# Designing a nanobody against a DUF861 domain-containing protein

The target was a DUF861 domain-containing protein from Rhodanobacteraceae.

Target sequence: MPNTLNFANNSVEPETDHPRPDRLLKGNPKRTTWLHYQNPTGEVFAGVWSCEVGAWRIEMGEREDEHFFVTEGACVLTGDDGTAVSCKAGESLVIPAGFKGVFEVTEPLTKHFMIVDRAG

Starting nanobody, numbered sequentially rather than by an antibody scheme: DVQLVESGGGLVHPGGSLRLSCAASGRTSSTRTMGWFRQAPGKDREFVAAISLTNGNTYYADSVQGRFTISRDNDKNSVYLQMNSLKPEDTAVYYCAASERRGLRLFEKDVDYWGRGTQVTVSS

The predicted pose of the binder on its target:
């Protein structure tokens, strides 16, 4: 039986990682994920993410979109076409499916995210 | 680089069981999902099952749901596929797959590393 979920009342073990060395551009930022929600088919993911200052290349899947809201810090996403979009505390950003570029964290960042990675 | 080595394939009668293993080695720290695909002769490679290496959540293709169980052993960097109630239609080469993506329903384009495959034959 699915129920609504308040992250504040949900305890999850954090996952930590770093960008792949072949995609890393600045620093070696530790990334921490609290994955609060995943739907049964593994297509919808929601949670909280934090990251130290740094930059790395990202490539979104052809069916993978992300929305996030920043609660602390700042970032800049720069597409391969050179278009840069910043996002700071109090703001939201969508990373659309197929986006390729650089994710740069300019101030230690915390974001609340939802990712949709469609099966079909 | 991540290297994947499968084992456990073989020949069984319909209704039988096999357990496949996949051991991962190398630079595994960025791998978030592992799973299995299979390819029957003359057919495209198809998704079978996947498991999150970070939280253990699983996802199965409809054709194997309830018969196959995927599991992990993080200490051995290994995943397993317990295949029960095997049918002739399950005959295929089974490939271990690893991905950095969190999505449990993997497509071939999502897979970063493949094993060489292990043959499973279900025949009377």
């Amino acid at each position: 039986m699915p129920n609504t979920l308040n992250f504040a009342n949900n305890s999850v073990e954090p996952e930590t990682d770093h960008p792949r060395p072949d995609r890393l551009l600045k620093g070696n930022p530790k990334r921490t994920t609290w994955l609060h929600y995943q739907n049964p088919t593994g297509e919808v993911f929601a949670g909280v993410w934090s990251c130290e200052v740094g930059a790395w290349r990202i490539e979104m899947g052809e069916r993978e979109d992300e929305h996030f809201f920043v609660t602390e810090g700042a970032c800049v996403l720069t597409g391969d076409d050179g278009t840069a979009v910043s996002c700071k505390a109090g703001e939201s950003l969508v990373i659309p499916a197929g986006f390729k570029g650089v994710f740069e964290v300019t101030e230690p960042l915390t974001k609340h995210f939802m990712i949709v990675d469609r099966a079909g | 680089d991540v290297q994947l080595v499968e084992s456990g394939g073989g020949l069984v009668h319909p209704g039988g069981s096999l357990r496949l293993s996949c051991a991962a080695s190398g630079r595994t720290s960025s791998t978030r999902t592992m799973g299995w695909f299979r390819q029957a002769p003359g057919k495209d490679r198809e998704f079978v099952a996947a498991i999150s290496l970070t939280n253990g959540n699983t996802y199965y293709a409809d054709s194997v749901q309830g018969r196959f169980t995927i599991s992990r052993d993080n200490d051995k960097n290994s995943v397993y596929l317990q295949m029960n109630s095997l049918k002739p239609e399950d005959t295929a080469v089974y490939y271990c797959a690893a991905s950095e993506r969190r999505g449990l329903r993997l497509f071939e384009k999502d897979v970063d590393y493949w094993g060489r495959g292990t043959q499973v034959t279900v025949s009377s």

All structures and effects on binding were computed, not measured.

## 1. Asn57Leu and Arg102Tyr

The Asn57Leu and Arg102Tyr variant was predicted to bind better than the starting design. In CDR2, Asn57 had only grazed the target's Gln38, whereas leucine rested against Gln38 and Pro40. In CDR3, tyrosine gave up arginine's salt bridge to target Glu15, kept the contact with Phe45 and added Leu35. Both swaps plausibly improved nonpolar packing, though this variant could not separate their effects. Both were carried forward.

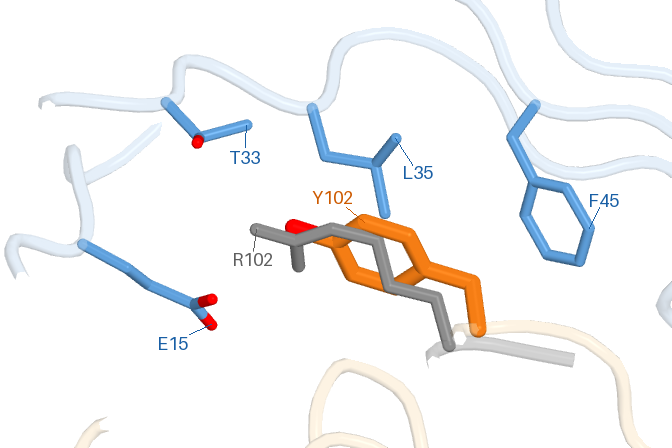
Arg102Tyr near target Glu15, Leu35 and Phe45, with the old side chain gray, the new one orange and target residues blue. Here and below, any dashes link polar atoms that lie close in one sampled model; the discussion ignores those that don't recur across predictions.

## 2. Gly103Gln

Gly103Gln probably improved binding, according to the prediction. Glycine, in CDR3, had made little contact. Glutamine lay against target Asp117 and hydrogen-bonded to its backbone, while binder Tyr102 gained a hydrogen bond to Glu15. These gains apparently outweighed the losses, which included binder Leu104's backbone hydrogen bond to Gly42. The swap was kept.

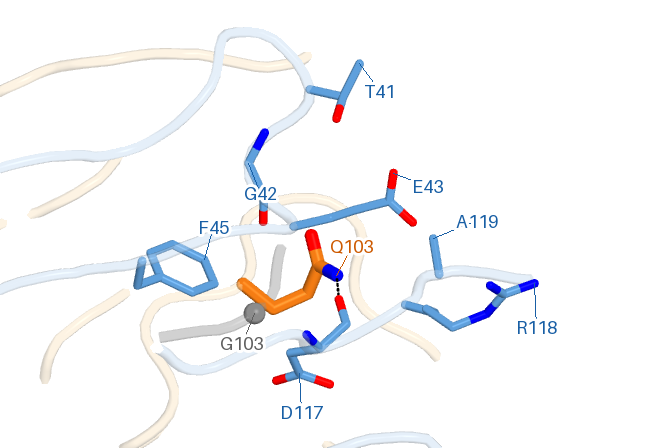
Gly103Gln with target Gly42, Glu43, Phe45 and Asp117.

## 3. Ser29Lys and Arg101Phe

With Ser29Lys and Arg101Phe, predicted affinity was far lower than that of the best design so far. No reliable binding geometry emerged. Ser29, in CDR1, had been peripheral, but Arg101, in CDR3, had formed salt bridges with target Glu64 and Asp117. Placing an uncharged ring beside those carboxylates was the likelier cause, although the lysine could have contributed. Neither swap was kept.

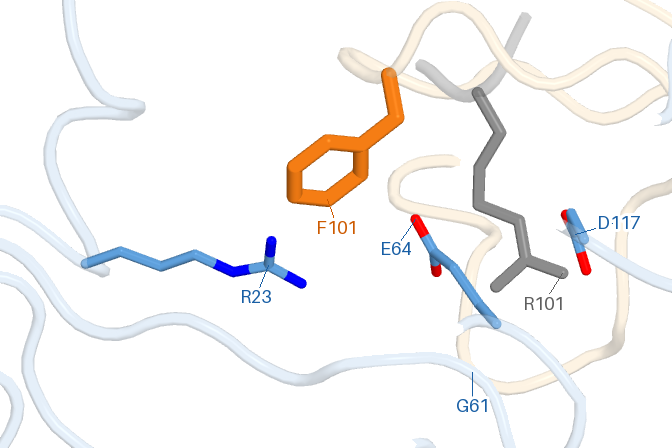
Arg101Phe with target Arg23, Glu64 and Asp117.

## 4. Thr54Ile

Carrying Thr54Ile, the binder formed a much weaker predicted interaction. Thr54, in CDR2, had hydrogen-bonded to target Glu15 and packed against Glu15 and Leu35. Isoleucine retained only the packing with Glu15, and binder Ser30 lost its hydrogen bond to Asp17. Isoleucine branches like threonine but is larger and has no hydroxyl, which suggested that this site needed a small hydrogen-bond donor. Threonine stayed.

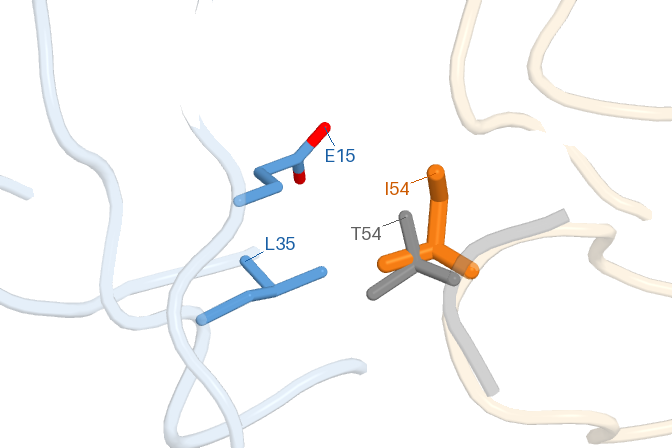
Thr54Ile with target Glu15 and Leu35.

## 5. Arg32Lys and Gln103Gly

Adding Arg32Lys and Gln103Gly was expected to make binding much weaker. In CDR1, lysine preserved arginine's salt bridges to target Glu15 and Asp17 but not its packing against Glu15. Glycine surrendered the hydrogen bond to Asp117, although binder Leu104 regained its bond to Gly42. Undoing the earlier gain at 103 probably explained part of the decline, but the lysine's share was unknown. Both swaps were discarded.

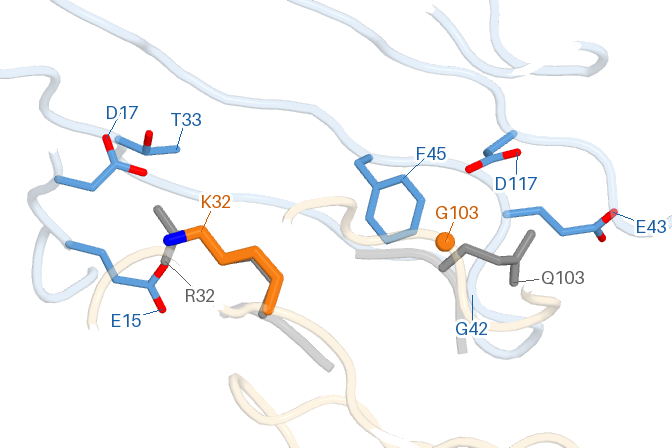
Gln103Gly and Arg32Lys with target Glu15, Asp17, Gly42 and Asp117.

## 6. Arg101Lys and Tyr113His

The Arg101Lys and Tyr113His variant was predicted to bind about as well as the best design so far. Lysine kept the salt bridge to target Glu64 but lost that to Asp117. Tyr113, in CDR3, had only brushed Arg20, and histidine made no consistent contact. Retaining the positive charge at 101 may have been enough. With no gain, neither swap was adopted.

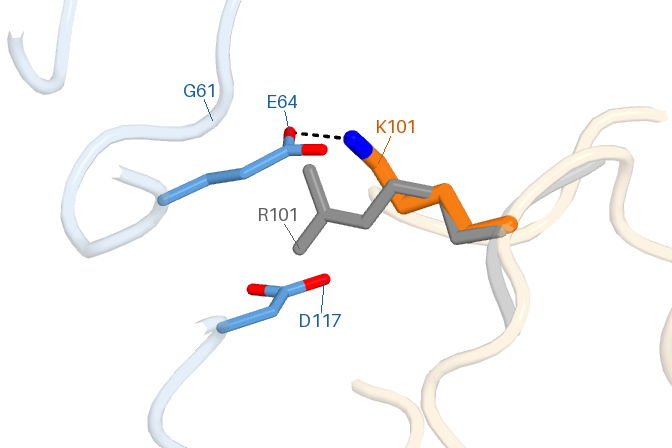
Arg101Lys with target Gly61, Glu64 and Asp117.

## 7. Thr54Leu and Arg101Lys

Together, Thr54Leu and Arg101Lys probably impaired binding severely in the model, which found no dependable pose. Lys101 had just been tolerated alongside His113, so suspicion fell on Leu54. Like isoleucine, leucine added bulk and could not donate a side-chain hydrogen bond to target Glu15. The pair was rejected.

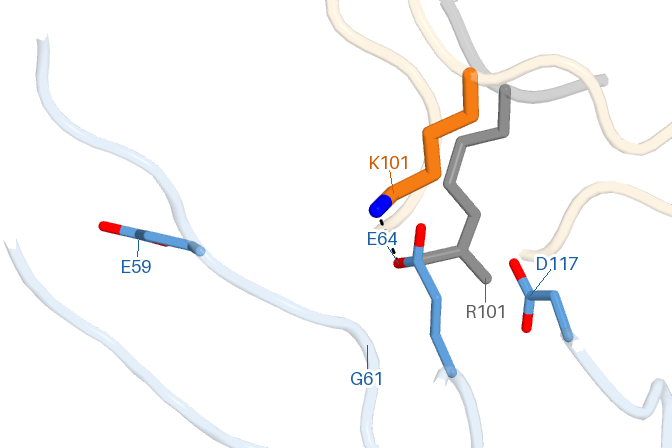
Arg101Lys with target Glu59, Glu64 and Asp117.

## 8. Ser30Tyr

The Ser30Tyr variant's predicted affinity was seemingly about the same as that of the best design so far. Ser30, in CDR1, had hydrogen-bonded to target Asp17. Tyrosine instead reached the backbone of His18 and Pro19 and lay against Pro19 and Arg20. Elsewhere, binder Lys109 lost its salt bridge to Glu62. Gains and losses appeared to cancel, and serine was retained.

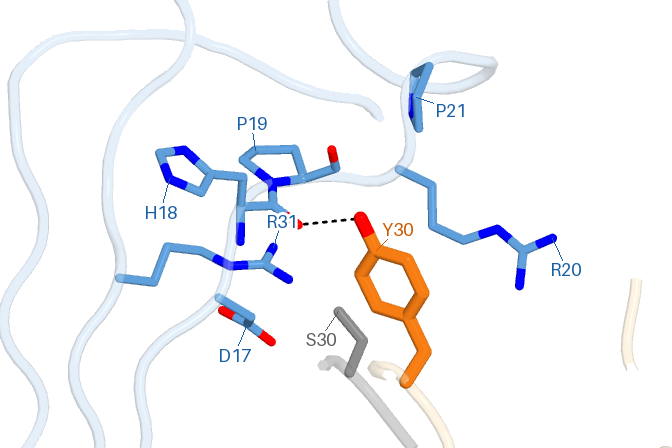
Ser30Tyr with target Asp17, His18, Pro19 and Arg20.

## 9. Ser30His

Carrying Ser30His, the binder formed a weaker computed interaction. Histidine also abandoned target Asp17, bonding to the His18 backbone and touching Arg20, and binder Lys109 again lost Glu62. Unlike tyrosine, the smaller ring did not engage Pro19, so it may have recovered too little to repay these losses. Serine stayed.

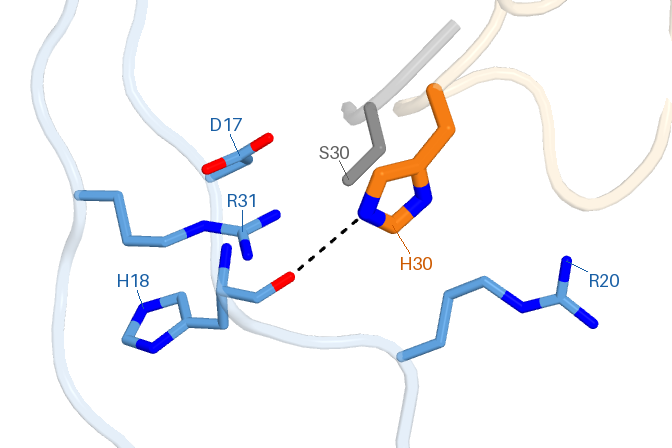
Ser30His with target Asp17, His18 and Arg20.

## 10. Leu57Pro

Adding Leu57Pro was expected to weaken binding greatly. Leucine had rested on target Gln38, but the proline variant could not be placed with confidence. Proline has a shorter reach, lacks a backbone NH and restricts the chain, so it may have distorted CDR2. Leucine was kept.

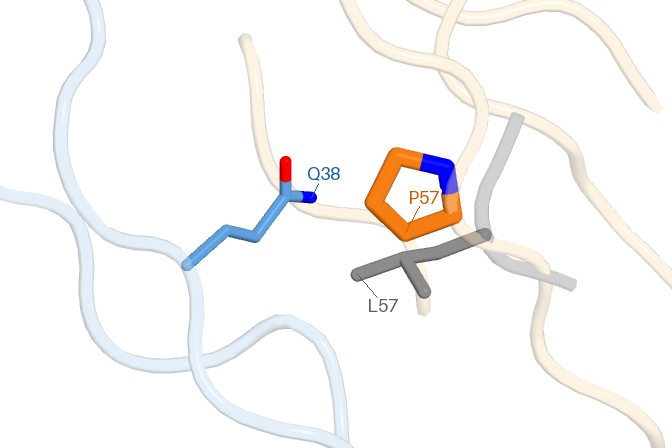
Leu57Pro with target Gln38.

## 11. Tyr102Lys

The Tyr102Lys variant was predicted to bind far worse, with no trustworthy pose. Tyrosine had covered target Leu35 and Phe45 while hydrogen-bonding to Glu15. Lysine could in principle pair with Glu15, as the starting arginine had, but it lacks the flat surface of either residue and presumably packed poorly. The swap was dropped.

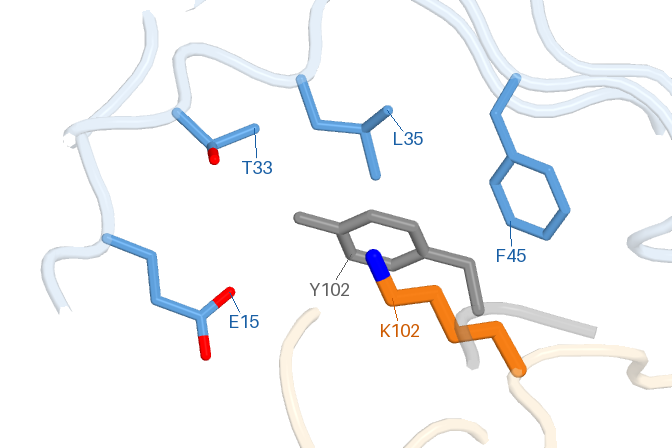
Tyr102Lys with target Glu15, Leu35 and Phe45.

## 12. Arg32Leu and Phe107Val

Arg32Leu with Phe107Val probably impaired binding badly, since the prediction yielded no settled complex. Leucine could not form Arg32's salt bridges with target Glu15 and Asp17. Valine, in CDR3, was much shorter than the phenylalanine that had contacted Arg63 and Ala119. Either change could have been responsible, and neither was kept.

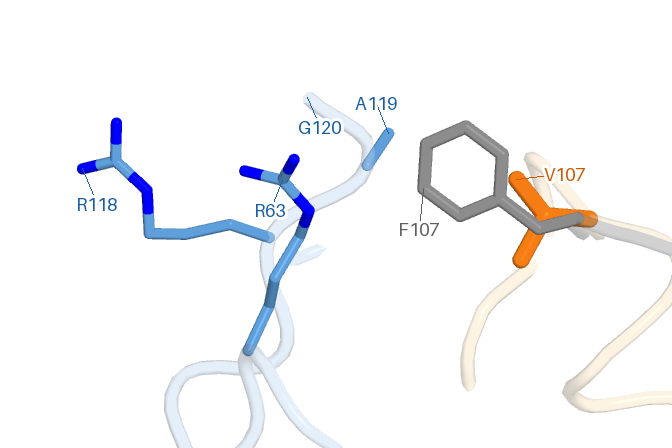
Phe107Val near target Arg63 and Ala119, with the variant laid onto the earlier design's pose.

## 13. Glu100Thr and Tyr102Arg

With Glu100Thr and Tyr102Arg, predicted affinity was lower than that of the best design so far. In CDR3, threonine lost Glu100's salt bridge to target Arg23. Arg102 paired with Glu15 and still covered Leu35 and Phe45, but the binder shifted, and its Ser30 lost the hydrogen bond to Asp17. The decline could not be assigned to either swap, and both were discarded.

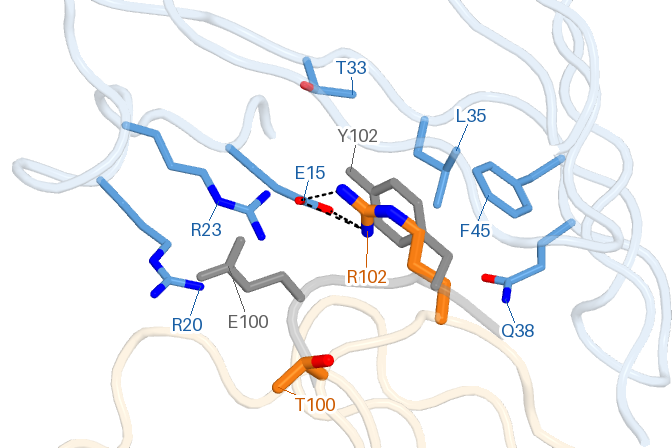
Tyr102Arg and Glu100Thr with target Glu15, Arg23, Leu35 and Phe45.

## 14. Tyr102Asp

Carrying Tyr102Asp, the binder formed a far weaker predicted interaction and had no well-defined pose. Aspartate was probably too short to cover target Leu35 and Phe45, and it brought a negative charge toward Glu15. Tyrosine remained.

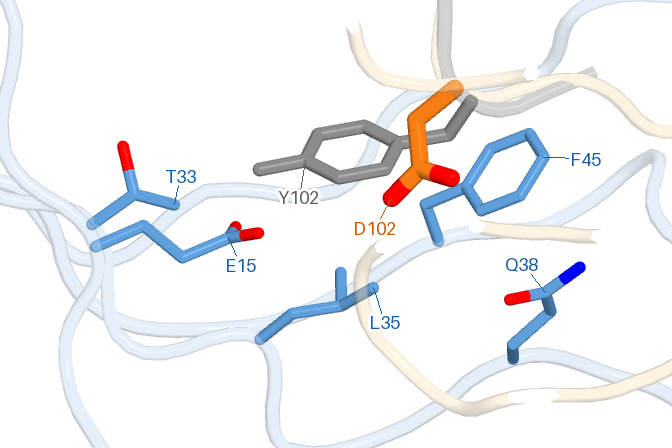
Tyr102Asp near target Glu15, Leu35 and Phe45, with the variant laid onto the earlier design's pose.

## 15. Phe107Arg

Adding Phe107Arg was expected to make binding tighter. Phenylalanine had lain against target Arg63 and Ala119. Arginine kept the Ala119 contact and hydrogen-bonded to its backbone, which phenylalanine's ring could not do. Binder Tyr102 also gained a backbone hydrogen bond to Gln38, and Gln103 settled against Gly42 and Glu43. These gains apparently outweighed the like charge of nearby Arg63. The swap was carried forward.

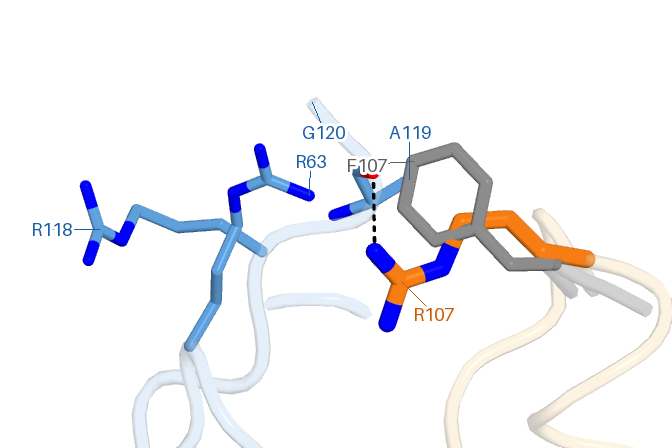
Phe107Arg with target Arg63, Arg118, Ala119 and Gly120.

## 16. Leu57Asn

The Leu57Asn variant was predicted to bind worse than the best design so far. The restored asparagine scarcely reached target Gln38, and binder Gln103 lost packing against Gly42, Asp117 and Ala119. This single reversal showed that leucine helped in its own right, probably through its nonpolar contact with Gln38. Leucine was retained.

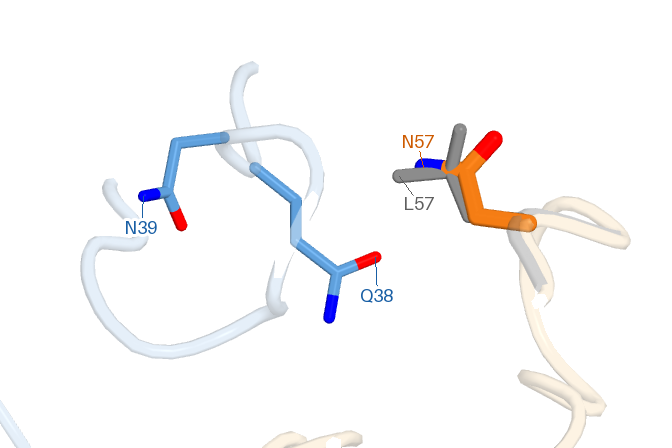
Leu57Asn with target Gln38 and Asn39.

## What the predictions favored

The best design overall was variant 15, carrying Asn57Leu, Arg102Tyr, Gly103Gln and Phe107Arg. It had a confidently modelled interface and was predicted to bind far better than the starting nanobody.

Final sequence: DVQLVESGGGLVHPGGSLRLSCAASGRTSSTRTMGWFRQAPGKDREFVAAISLTNGLTYYADSVQGRFTISRDNDKNSVYLQMNSLKPEDTAVYYCAASERYQLRLREKDVDYWGRGTQVTVSS

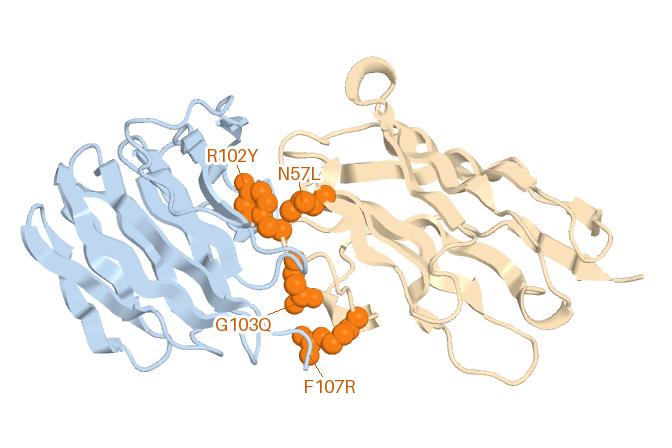
The final complex, with the target pale blue, the binder pale orange and side chains that differ from the start as orange spheres.

The predictions favored a binder that combined packing with well-placed hydrogen bonds. Around target Glu15, Leu35 and Phe45, this meant a small hydroxyl-bearing residue at binder position 54 and a broad, flat side chain, preferably tyrosine, at 102. Leucine at 57 suited target Gln38. Long hydrogen-bonding side chains, Gln103 and Arg107, suited the target backbone at Asp117 and Ala119.

Positive charge appeared useful at binder position 32, facing Glu15 and Asp17, and at 101, facing Glu64 and Asp117, although these positions were changed only in paired swaps. At 30, tyrosine matched serine, while histidine fell short.

The predictions argued against larger nonpolar residues at 54, proline or asparagine at 57, glycine at 103, and lysine or aspartate at 102. Less certainly, they also disfavored replacing the charges at 32 and 101 with hydrophobic side chains.